# Mutating a nanobody against archaeal 50S ribosomal protein L14e

Target, 50S ribosomal protein L14e from Archaea: MVVERGRVCTKLLGREAGNICAITERVDKNFAMVVGPNVRKRRCNITHLELHDTKLELPDEASDDDFINELTKMIQ

Starting nanobody, numbered sequentially along the chain: EVQLAESGGGLVEPGGSLRLSCAASGRTSSIRAMGWGRQAPGKQRELVATIIRGGSTEYVDSVKGRFTISRDNAKNTVYLQMNSLKPEDTAVYYCNALFKISPNTLQLSWGQGTQVTVSS

The predicted pose of the binder on its target:
């Protein structure tokens, strides 16, 4: 799986563990920014994420809310 | 499905130690993380410690330095070593596992719980 903007993930650690999120930005080789319907936007160690095959195809200017809306549809 | 069986709870004096065990069975190859939560009377369940497949761990602040989670991959078993126990650690301790059920979905499963009582 590629660690990239739009990559759908699930958090494995922390009190938000088990919640779906997506990568909005890769910070460096170890960290990415994530956001989700039940995941606060924050920096997350990539090894603490389960990466999924699905990538959200959103335009470069898409907001964090656009990511959250797409992920909410997937939870349904 | 993944089934979880906890053991090792009991009554201990403050400052004492206990070691909890949790054996996973069923579709264990789908497990991505295992850990422990606890629920004290009148309080919400809180996550205590987690270990993921790569070996990384995380703890709630109140137990850091006192509790250690470890895993025996050959037995699909996790342990919680609880040292320097305090009355505030009194709770039912539940094992949990986060396992993959479909391409984009992980599910969190909980065990039946084991009582830990720290009495002064």
């Amino acid at each position: 799986m590629v660690v990239e903007r739009g990559r759908v993930c699930t958090k494995l650690l922390g009190r938000e563990a088990g919640n779906i999120c997506a990568i909005t930005e890769r910070v460096d080789k170890n960290f990415a920014m994530v956001v989700g319907p039940n995941v606060r936007k924050r920096r997350c160690n990539i090894t603490h994420l389960e990466l999924h095959d699905t990538k959200l195809e959103l335009p470069d200017e898409a907001s964090d809310d656009d990511f959250i809306n797409e992920l909410t549809k997937m939870i349904q | 499905e993944v089934q979880l069986a906890e053991s090792g709870g009991g009554l201990v004096e403050p400052g004492g130690s206990l070691r909890l065990s949790c054996a996973a069975s069923g579709r264990t190859s789908s497990i991505r993380a295992m850990g422990w939560g606890r629920q004290a009377p009148g309080k919400q369940r809180e996550l205590v410690a987690t270990i993921i497949r790569g070996g990384s761990t995380e703890y709630v602040d109140s137990v850091k330095g006192r509790f250690t989670i470890s895993r025996d991959n050959a037995k699909n078993t996790v342990y919680l070593q609880m040292n320097s126990l305090k009355p505030e650690d009194t709770a039912v301790y539940y094992c949990n596992a986060l396992f993959k059920i479909s391409p984009n979905t992980l599910q969190l499963s909980w065990g039946q719980g084991t009582q830990v009582t720290v009495s002064s």

The structures and binding changes described here reflect a model's predictions for each variant, not measurements.

## 1. p.Asn104Phe

Under p.Asn104Phe, the binder's predicted affinity moved upward. In CDR3, Asn104 had rested against target His52 and Met74 and hydrogen-bonded to target Thr54. Phenylalanine kept the packing but gave up that bond, while binder Lys100 gained one to target His52. A large nonpolar ring probably suited the methionine and histidine better than an amide did. This mutant became the working design.

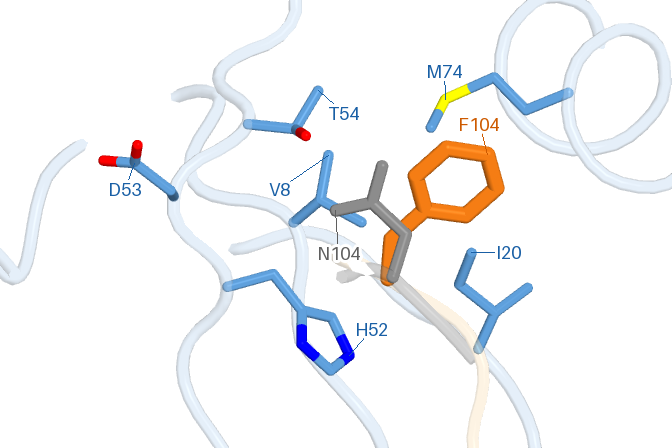
The p.Asn104Phe site, with the old side chain in gray, the new one in orange, and target residues including His52, Thr54 and Met74 in blue. Here and below, any dashes link polar atoms that lie close in one sampled model; the text counts only contacts that most of the models share.

## 2. p.Thr50Ile + p.Leu98Phe + p.Leu106Val

The combination p.Thr50Ile + p.Leu98Phe + p.Leu106Val appeared to impair predicted binding severely. Binder Thr50 had touched target Leu13, binder Leu98 target Leu12 and Gly18, and binder Leu106 target Thr10 and Glu50. With all three reshaped, the nanobody could not be placed reliably, and no single mutation could be blamed. None was kept.

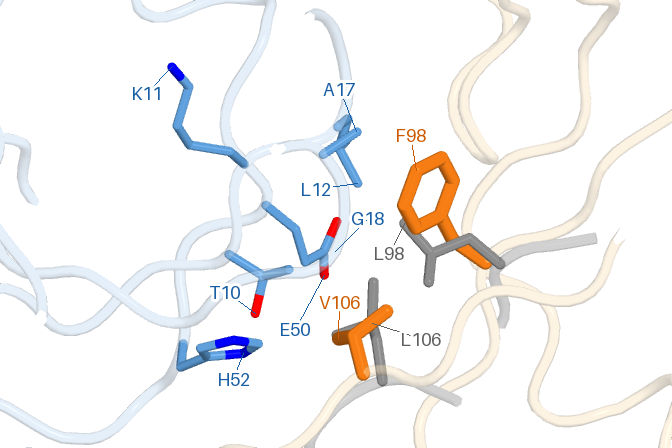
The p.Leu98Phe + p.Leu106Val sites with target Thr10, Leu12, Gly18 and Glu50.

## 3. p.Phe99Leu

Under p.Phe99Leu, computed affinity for the target held steady. Neither side chain made a lasting target contact from this CDR3 position, which probably explained the tolerance. The working design retained Phe99.

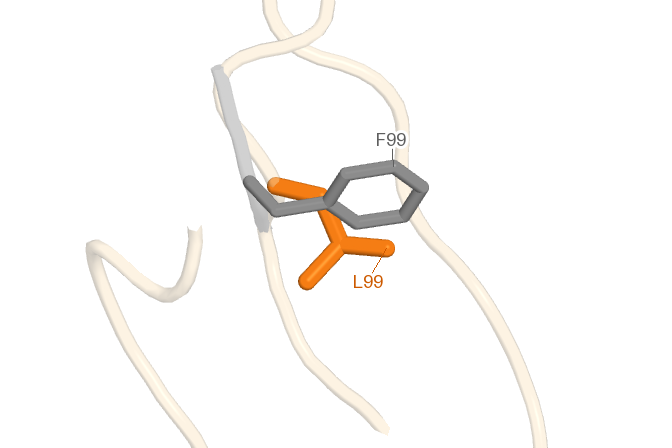
The p.Phe99Leu site, with no target residue near enough to draw.

## 4. p.Ser56Gly + p.Leu98Val + p.Phe104Ala

Carrying p.Ser56Gly + p.Leu98Val + p.Phe104Ala, the nanobody was predicted to bind far more weakly than the working design, and was discarded. Binder Ser56 had only grazed target Leu13 and His48, but the other mutations shortened side chains that lay against target Leu12, Gly18, His52 and Met74. Loss of nonpolar surface was a plausible cause, although no dependable complex emerged to show it.

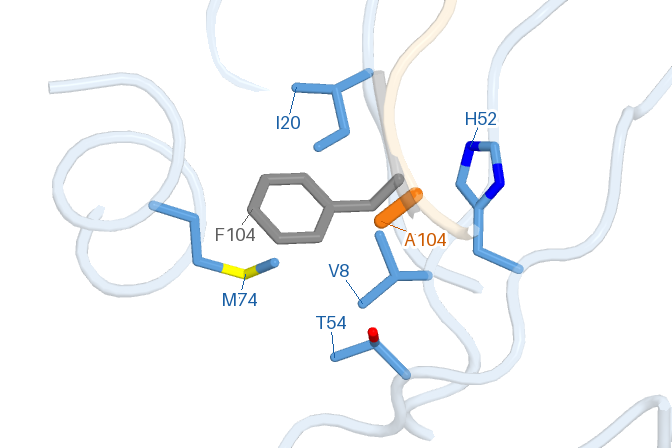
The p.Phe104Ala site, with the mutant laid onto the earlier design's pose, beside target Ile20, His52 and Met74.

## 5. p.Leu98Glu

Under p.Leu98Glu, the binder's modelled affinity moved sharply downward. The CDR3 leucine had covered target Leu12 and Gly18, whereas glutamate found no stable partner and the nanobody adopted a different pose. Burying a carboxylate against a nonpolar patch is costly, which may have disfavored the original arrangement. Leu98 stayed in the working design.

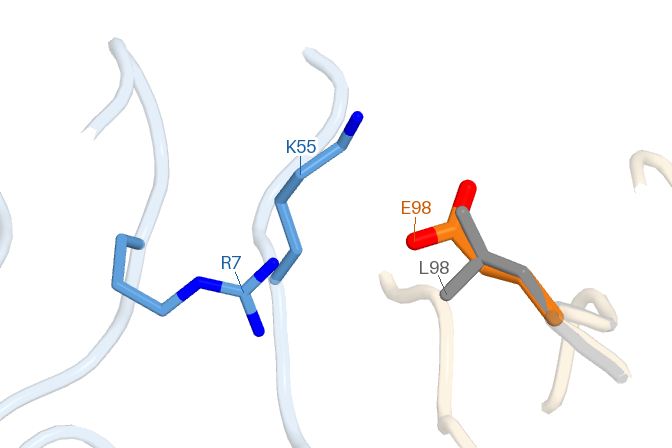
The p.Leu98Glu site, with the old binder laid onto the new pose, beside target Arg7 and Lys55.

## 6. p.Thr50Val

The mutation p.Thr50Val appeared to impair computed binding greatly and was rejected. Both residues lay against target Leu13 from CDR2, so the contacts did not explain the loss. Valine has nearly the shape of threonine, with a methyl replacing the hydroxyl, suggesting that the hydroxyl had some role of its own.

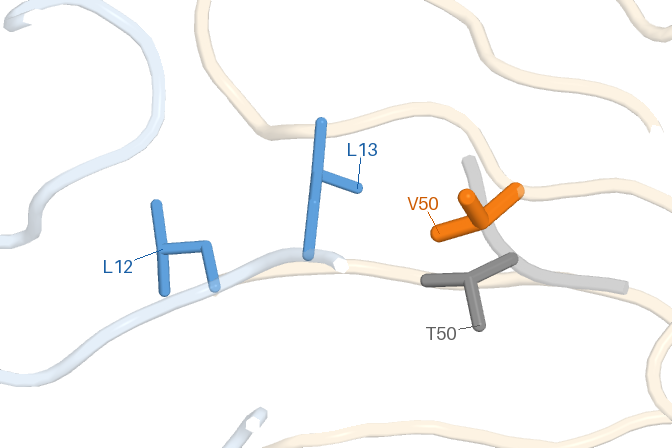
The p.Thr50Val site with target Leu12 and Leu13.

## 7. p.Ser56Gly

Under p.Ser56Gly, expected affinity stayed level, and the serine was retained. Its glancing contacts from CDR2 with target Leu13 and His48 disappeared at no evident cost. This pointed to the mutations at binder positions 98 and 104 as the likelier trouble in mutant 4.

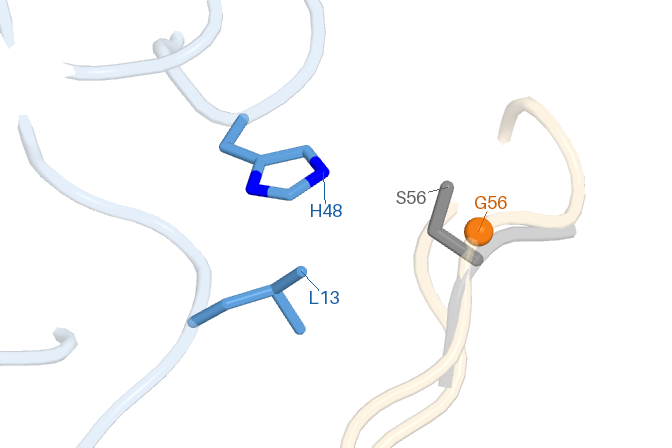
The p.Ser56Gly site with target Leu13 and His48.

## 8. p.Leu98Ile

Carrying p.Leu98Ile, the nanobody was predicted to be a much weaker binder than the working design. Leucine had fitted against target Leu12 and Gly18, but its isomer yielded no reliable binding geometry. Isoleucine is similarly hydrophobic yet branches nearer the backbone, so this site seemed to select for shape as well. Leucine was kept.

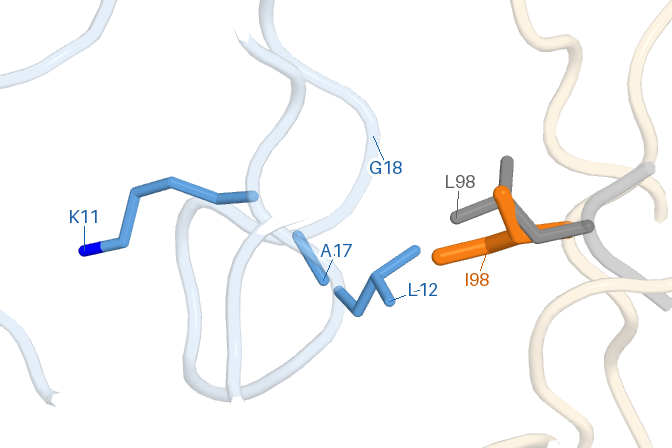
The p.Leu98Ile site with target Lys11, Leu12, Ala17 and Gly18.

## 9. p.Phe104Gly + p.Leu106Ala + p.Leu108Thr

Under p.Phe104Gly + p.Leu106Ala + p.Leu108Thr, the binder's predicted affinity fell steeply. Gly104 made a backbone hydrogen bond to target His52 but lacked the ring that had met His52 and Met74. Ala106 reached target Thr10 but no longer Glu50, and position 108 remained without a regular partner.

Binder Thr50 and Glu58 gained contacts with target Gly14, while binder Ile52 left target His48, and binder Lys100 and Pro103 lost their bonds to target His52. Removing bulk from CDR3 probably outweighed the gains, and the mutant was dropped.

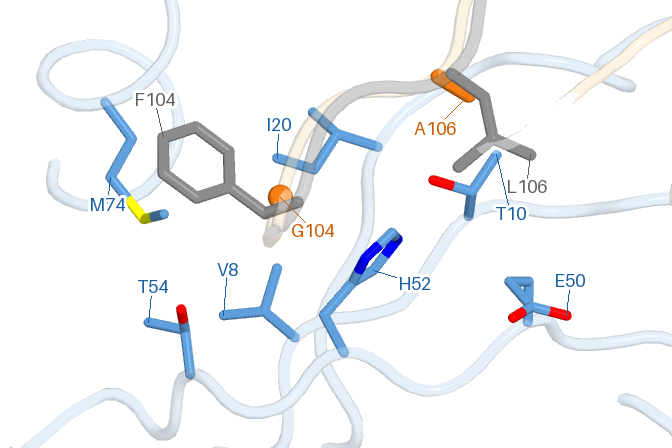
The p.Phe104Gly + p.Leu106Ala sites with target Thr10, Glu50, His52 and Met74.

## 10. p.Leu106Tyr

The mutation p.Leu106Tyr appeared to improve modelled binding. Tyrosine preserved the leucine's contacts with target Thr10 and Glu50, extended to Gly18 and His52, and hydrogen-bonded to Glu50. A broad ring with a polar tip seemed well matched to this partly polar surface.

Binder Leu98 also reached target Ala17, and binder Phe104 target Val8, although binder Arg32, Ile52 and Lys100 gave up interactions with target Glu50, His48 and His52, respectively. Tyr106 joined Phe104 in the working design.

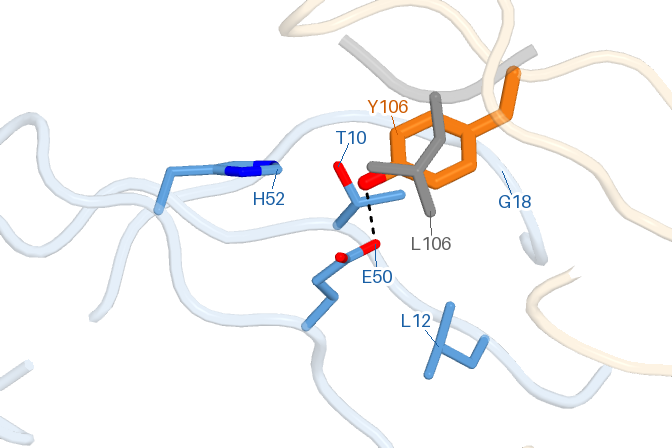
The p.Leu106Tyr site with target Thr10, Gly18, Glu50 and His52.

## 11. p.Phe104Glu

Under p.Phe104Glu, computed affinity for the target went down sharply. The ring had by now lain among target Val8, Ile20, His52, Thr54 and Met74. Glutamate touched His52 and hydrogen-bonded to Thr54 but abandoned the hydrophobic residues, and binder Tyr106 lost target Gly18. As with the original asparagine, a hydrogen bond seemed a poor substitute for nonpolar packing. Phenylalanine remained.

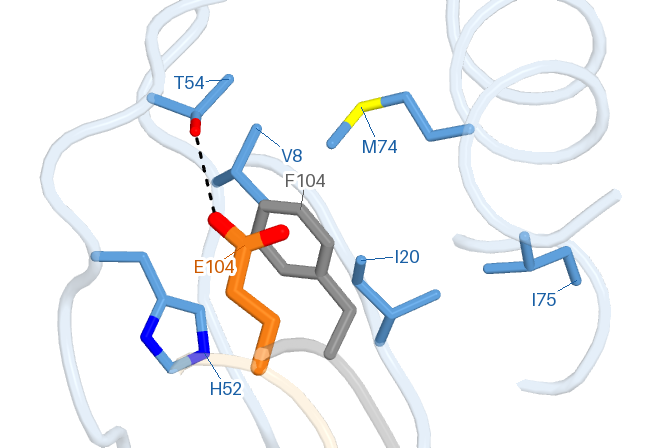
The p.Phe104Glu site with target Val8, Ile20, His52, Thr54 and Met74.

## 12. p.Lys100Arg

Carrying p.Lys100Arg, the nanobody was expected to bind about as well as the working design. The CDR3 lysine had only brushed target Glu50 and His52. Arginine hydrogen-bonded to the histidine, and binder Arg32 regained packing against target Glu50. Such a bond may only repay the cost of displacing water, and the mutation was not adopted.

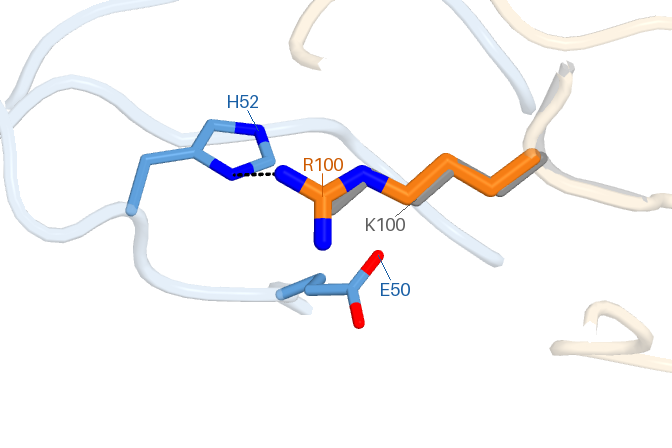
The p.Lys100Arg site with target Glu50 and His52.

## 13. p.Phe104Ile

Under p.Phe104Ile, the binder's predicted affinity did not move appreciably. Isoleucine held on to target Ile20, His52 and Met74 while losing Val8 and Thr54, and binder Tyr106 slipped off target Gly18. Hydrophobic bulk thus seemed sufficient at position 104, even without a ring. With nothing gained, the working design kept Phe104.

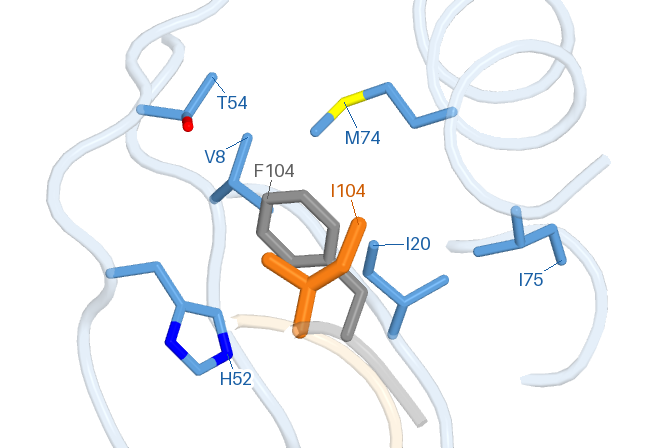
The p.Phe104Ile site with target Val8, Ile20, His52 and Met74.

## 14. p.Tyr106Gln

The mutation p.Tyr106Gln appeared to weaken predicted binding greatly and was set aside. Glutamine still touched target Thr10 and hydrogen-bonded to target Glu50, but the packing against target Gly18, Glu50 and His52 was gone. The hydrogen bond was apparently not enough without the ring.

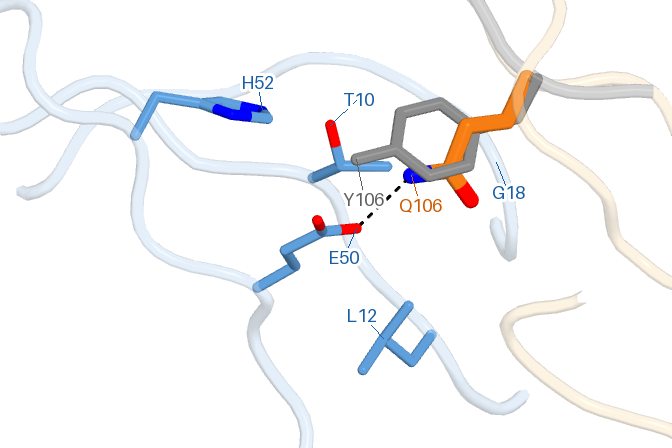
The p.Tyr106Gln site with target Thr10, Gly18, Glu50 and His52.

## 15. p.Tyr106Val

Under p.Tyr106Val, modelled affinity for the target dropped steeply. Of the tyrosine's partners, valine reached only target Thr10, and binder Phe104 lost target Val8 and Ile20. Added contacts from binder Arg32 and Ile52 did not compensate. Tyrosine, which was retained, may therefore have helped to seat Phe104 besides covering its own patch.

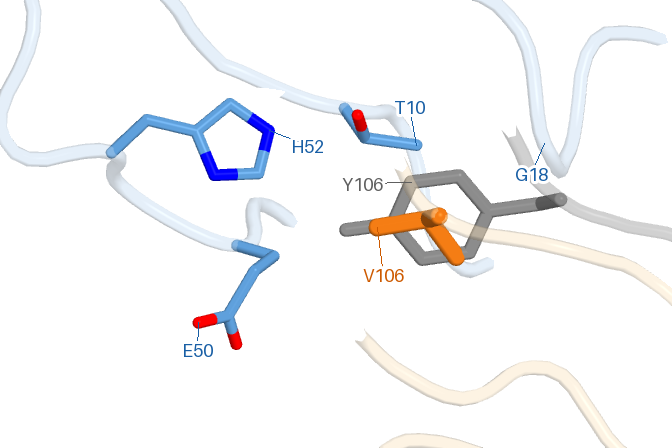
The p.Tyr106Val site with target Thr10, Gly18, Glu50 and His52.

## 16. p.Glu58Asp + p.Lys100Arg + p.Pro103Arg

Carrying p.Glu58Asp + p.Lys100Arg + p.Pro103Arg, the nanobody was predicted to bind much like the working design. In CDR2, Asp58 still lay against target Leu13, while Arg100, like the lysine, only skimmed target Glu50 and His52. In CDR3, Pro103 had grazed target His52, whereas Arg103 formed a salt bridge with target Asp53 and a hydrogen bond with target Thr54. Despite the complementary charges, the set brought no net benefit and was not carried forward.

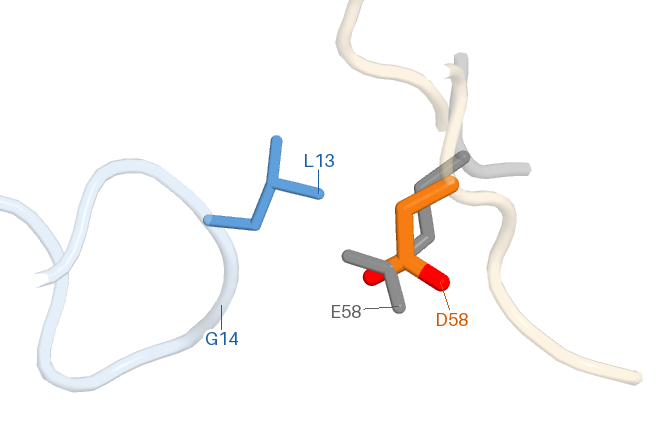
The p.Glu58Asp site with target Leu13 and Gly14.

## 17. p.Ile52Thr + p.Glu58Asp + p.Pro103Arg

Under p.Ile52Thr + p.Glu58Asp + p.Pro103Arg, the binder's computed affinity moved upward, and all three mutations entered the working design. In CDR2, Thr52 preserved the isoleucine's packing against target Leu12 and Leu13, while the shorter Asp58 now scarcely reached Leu13. Arg103 again engaged target Asp53 and Thr54. Binder Ser56 gained a hydrogen bond to target Thr47, and framework Leu47 met target Gly14.

This mutant differed from mutant 16 in having Thr52 and retaining Lys100. The smaller threonine may have let CDR2 settle more favorably, but it was never tested alone, so the gain belonged to the combination.

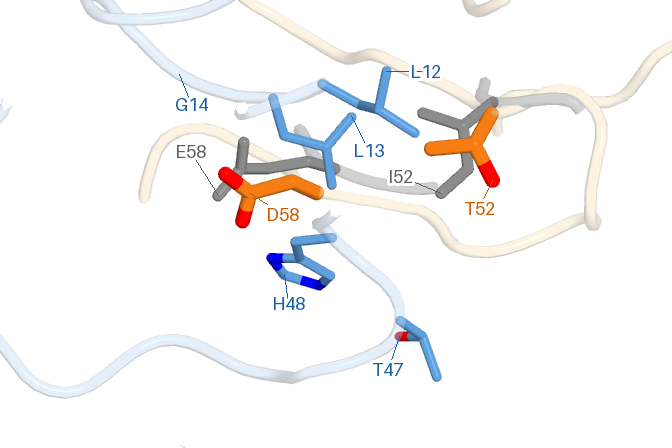
The p.Ile52Thr + p.Glu58Asp sites with target Leu12, Leu13, Gly14, Thr47 and His48.

## 18. p.Leu98Phe

The mutation p.Leu98Phe appeared to impair modelled binding severely. Phenylalanine touched target Leu12, Ala17 and Gly18 just as leucine had, but binder Leu47 lost target Gly14 and binder Tyr106 lost target Gly18. The larger ring may have held these neighbors away from the target loop. It was not kept.

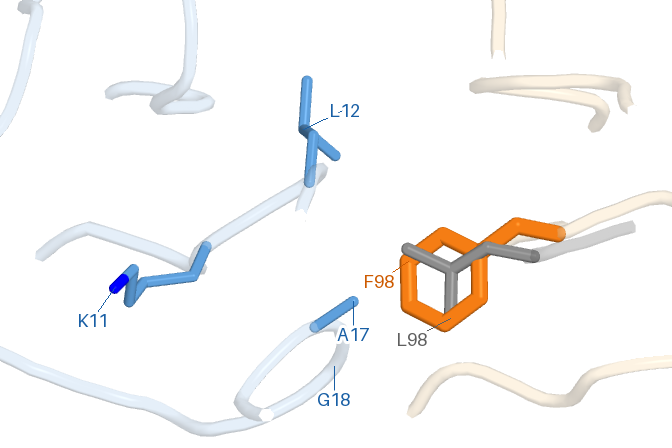
The p.Leu98Phe site with target Lys11, Leu12, Ala17 and Gly18.

## 19. p.Phe104Tyr + p.Thr105Leu + p.Leu108Arg

Under p.Phe104Tyr + p.Thr105Leu + p.Leu108Arg, predicted affinity for the target held steady. Tyr104 kept the ring contacts with target Ile20, His52 and Met74, adding Val8 and a hydrogen bond to Thr54. Binder position 105 still had no lasting contact, Arg108 merely brushed target Ala17, and binder Leu47 lost target Gly14. The preserved ring probably explained the tolerance, though opposing effects could have cancelled. The working design was left unchanged.

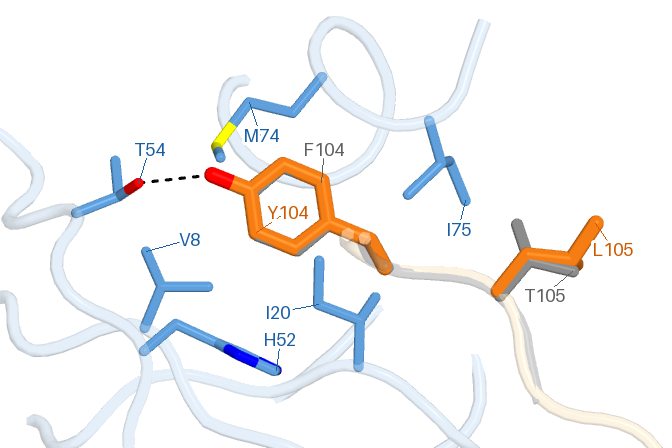
The p.Phe104Tyr + p.Thr105Leu sites with target Val8, Ile20, His52, Thr54 and Met74.

## The final design and the target's preferences

The best design was mutant 17, carrying p.Ile52Thr + p.Glu58Asp + p.Pro103Arg + p.Asn104Phe + p.Leu106Tyr. It was predicted to bind far better than the starting nanobody, with a confidently modelled interface.

Final sequence: EVQLAESGGGLVEPGGSLRLSCAASGRTSSIRAMGWGRQAPGKQRELVATITRGGSTDYVDSVKGRFTISRDNAKNTVYLQMNSLKPEDTAVYYCNALFKISRFTYQLSWGQGTQVTVSS

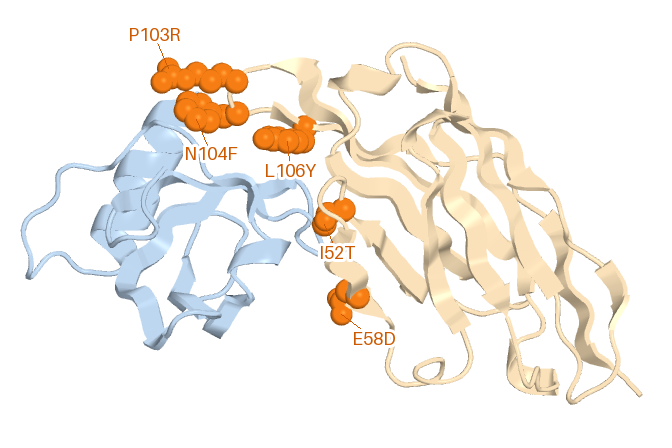
The whole final complex, with the target in pale blue, the binder in pale orange, and side chains that differ from the start as orange spheres.

The predictions favored an interface built on binder positions 98, 104 and 106 in CDR3. Position 98 called for leucine against target Leu12, Ala17 and Gly18. Position 104 needed a sizeable hydrophobic group, such as phenylalanine or isoleucine, against target Ile20, His52 and Met74. Position 106 did best with tyrosine, which spanned target Thr10, Gly18 and His52 while bonding to Glu50.

Around this core, the favored design placed Thr50 and Thr52 against target Leu13 and bonded Ser56 to target Thr47. Binder Arg32 and Lys100 paired with target Glu50, and binder Arg103 with target Asp53, although Thr52, Asp58 and Arg103 were supported only as a set.

The predictions disfavored charge, beta branching or a ring at binder position 98, glutamate at 104, glutamine or valine at 106, and valine at 50. At the core, they favored close packing by a side chain of suitable shape, which a hydrogen bond alone did not replace.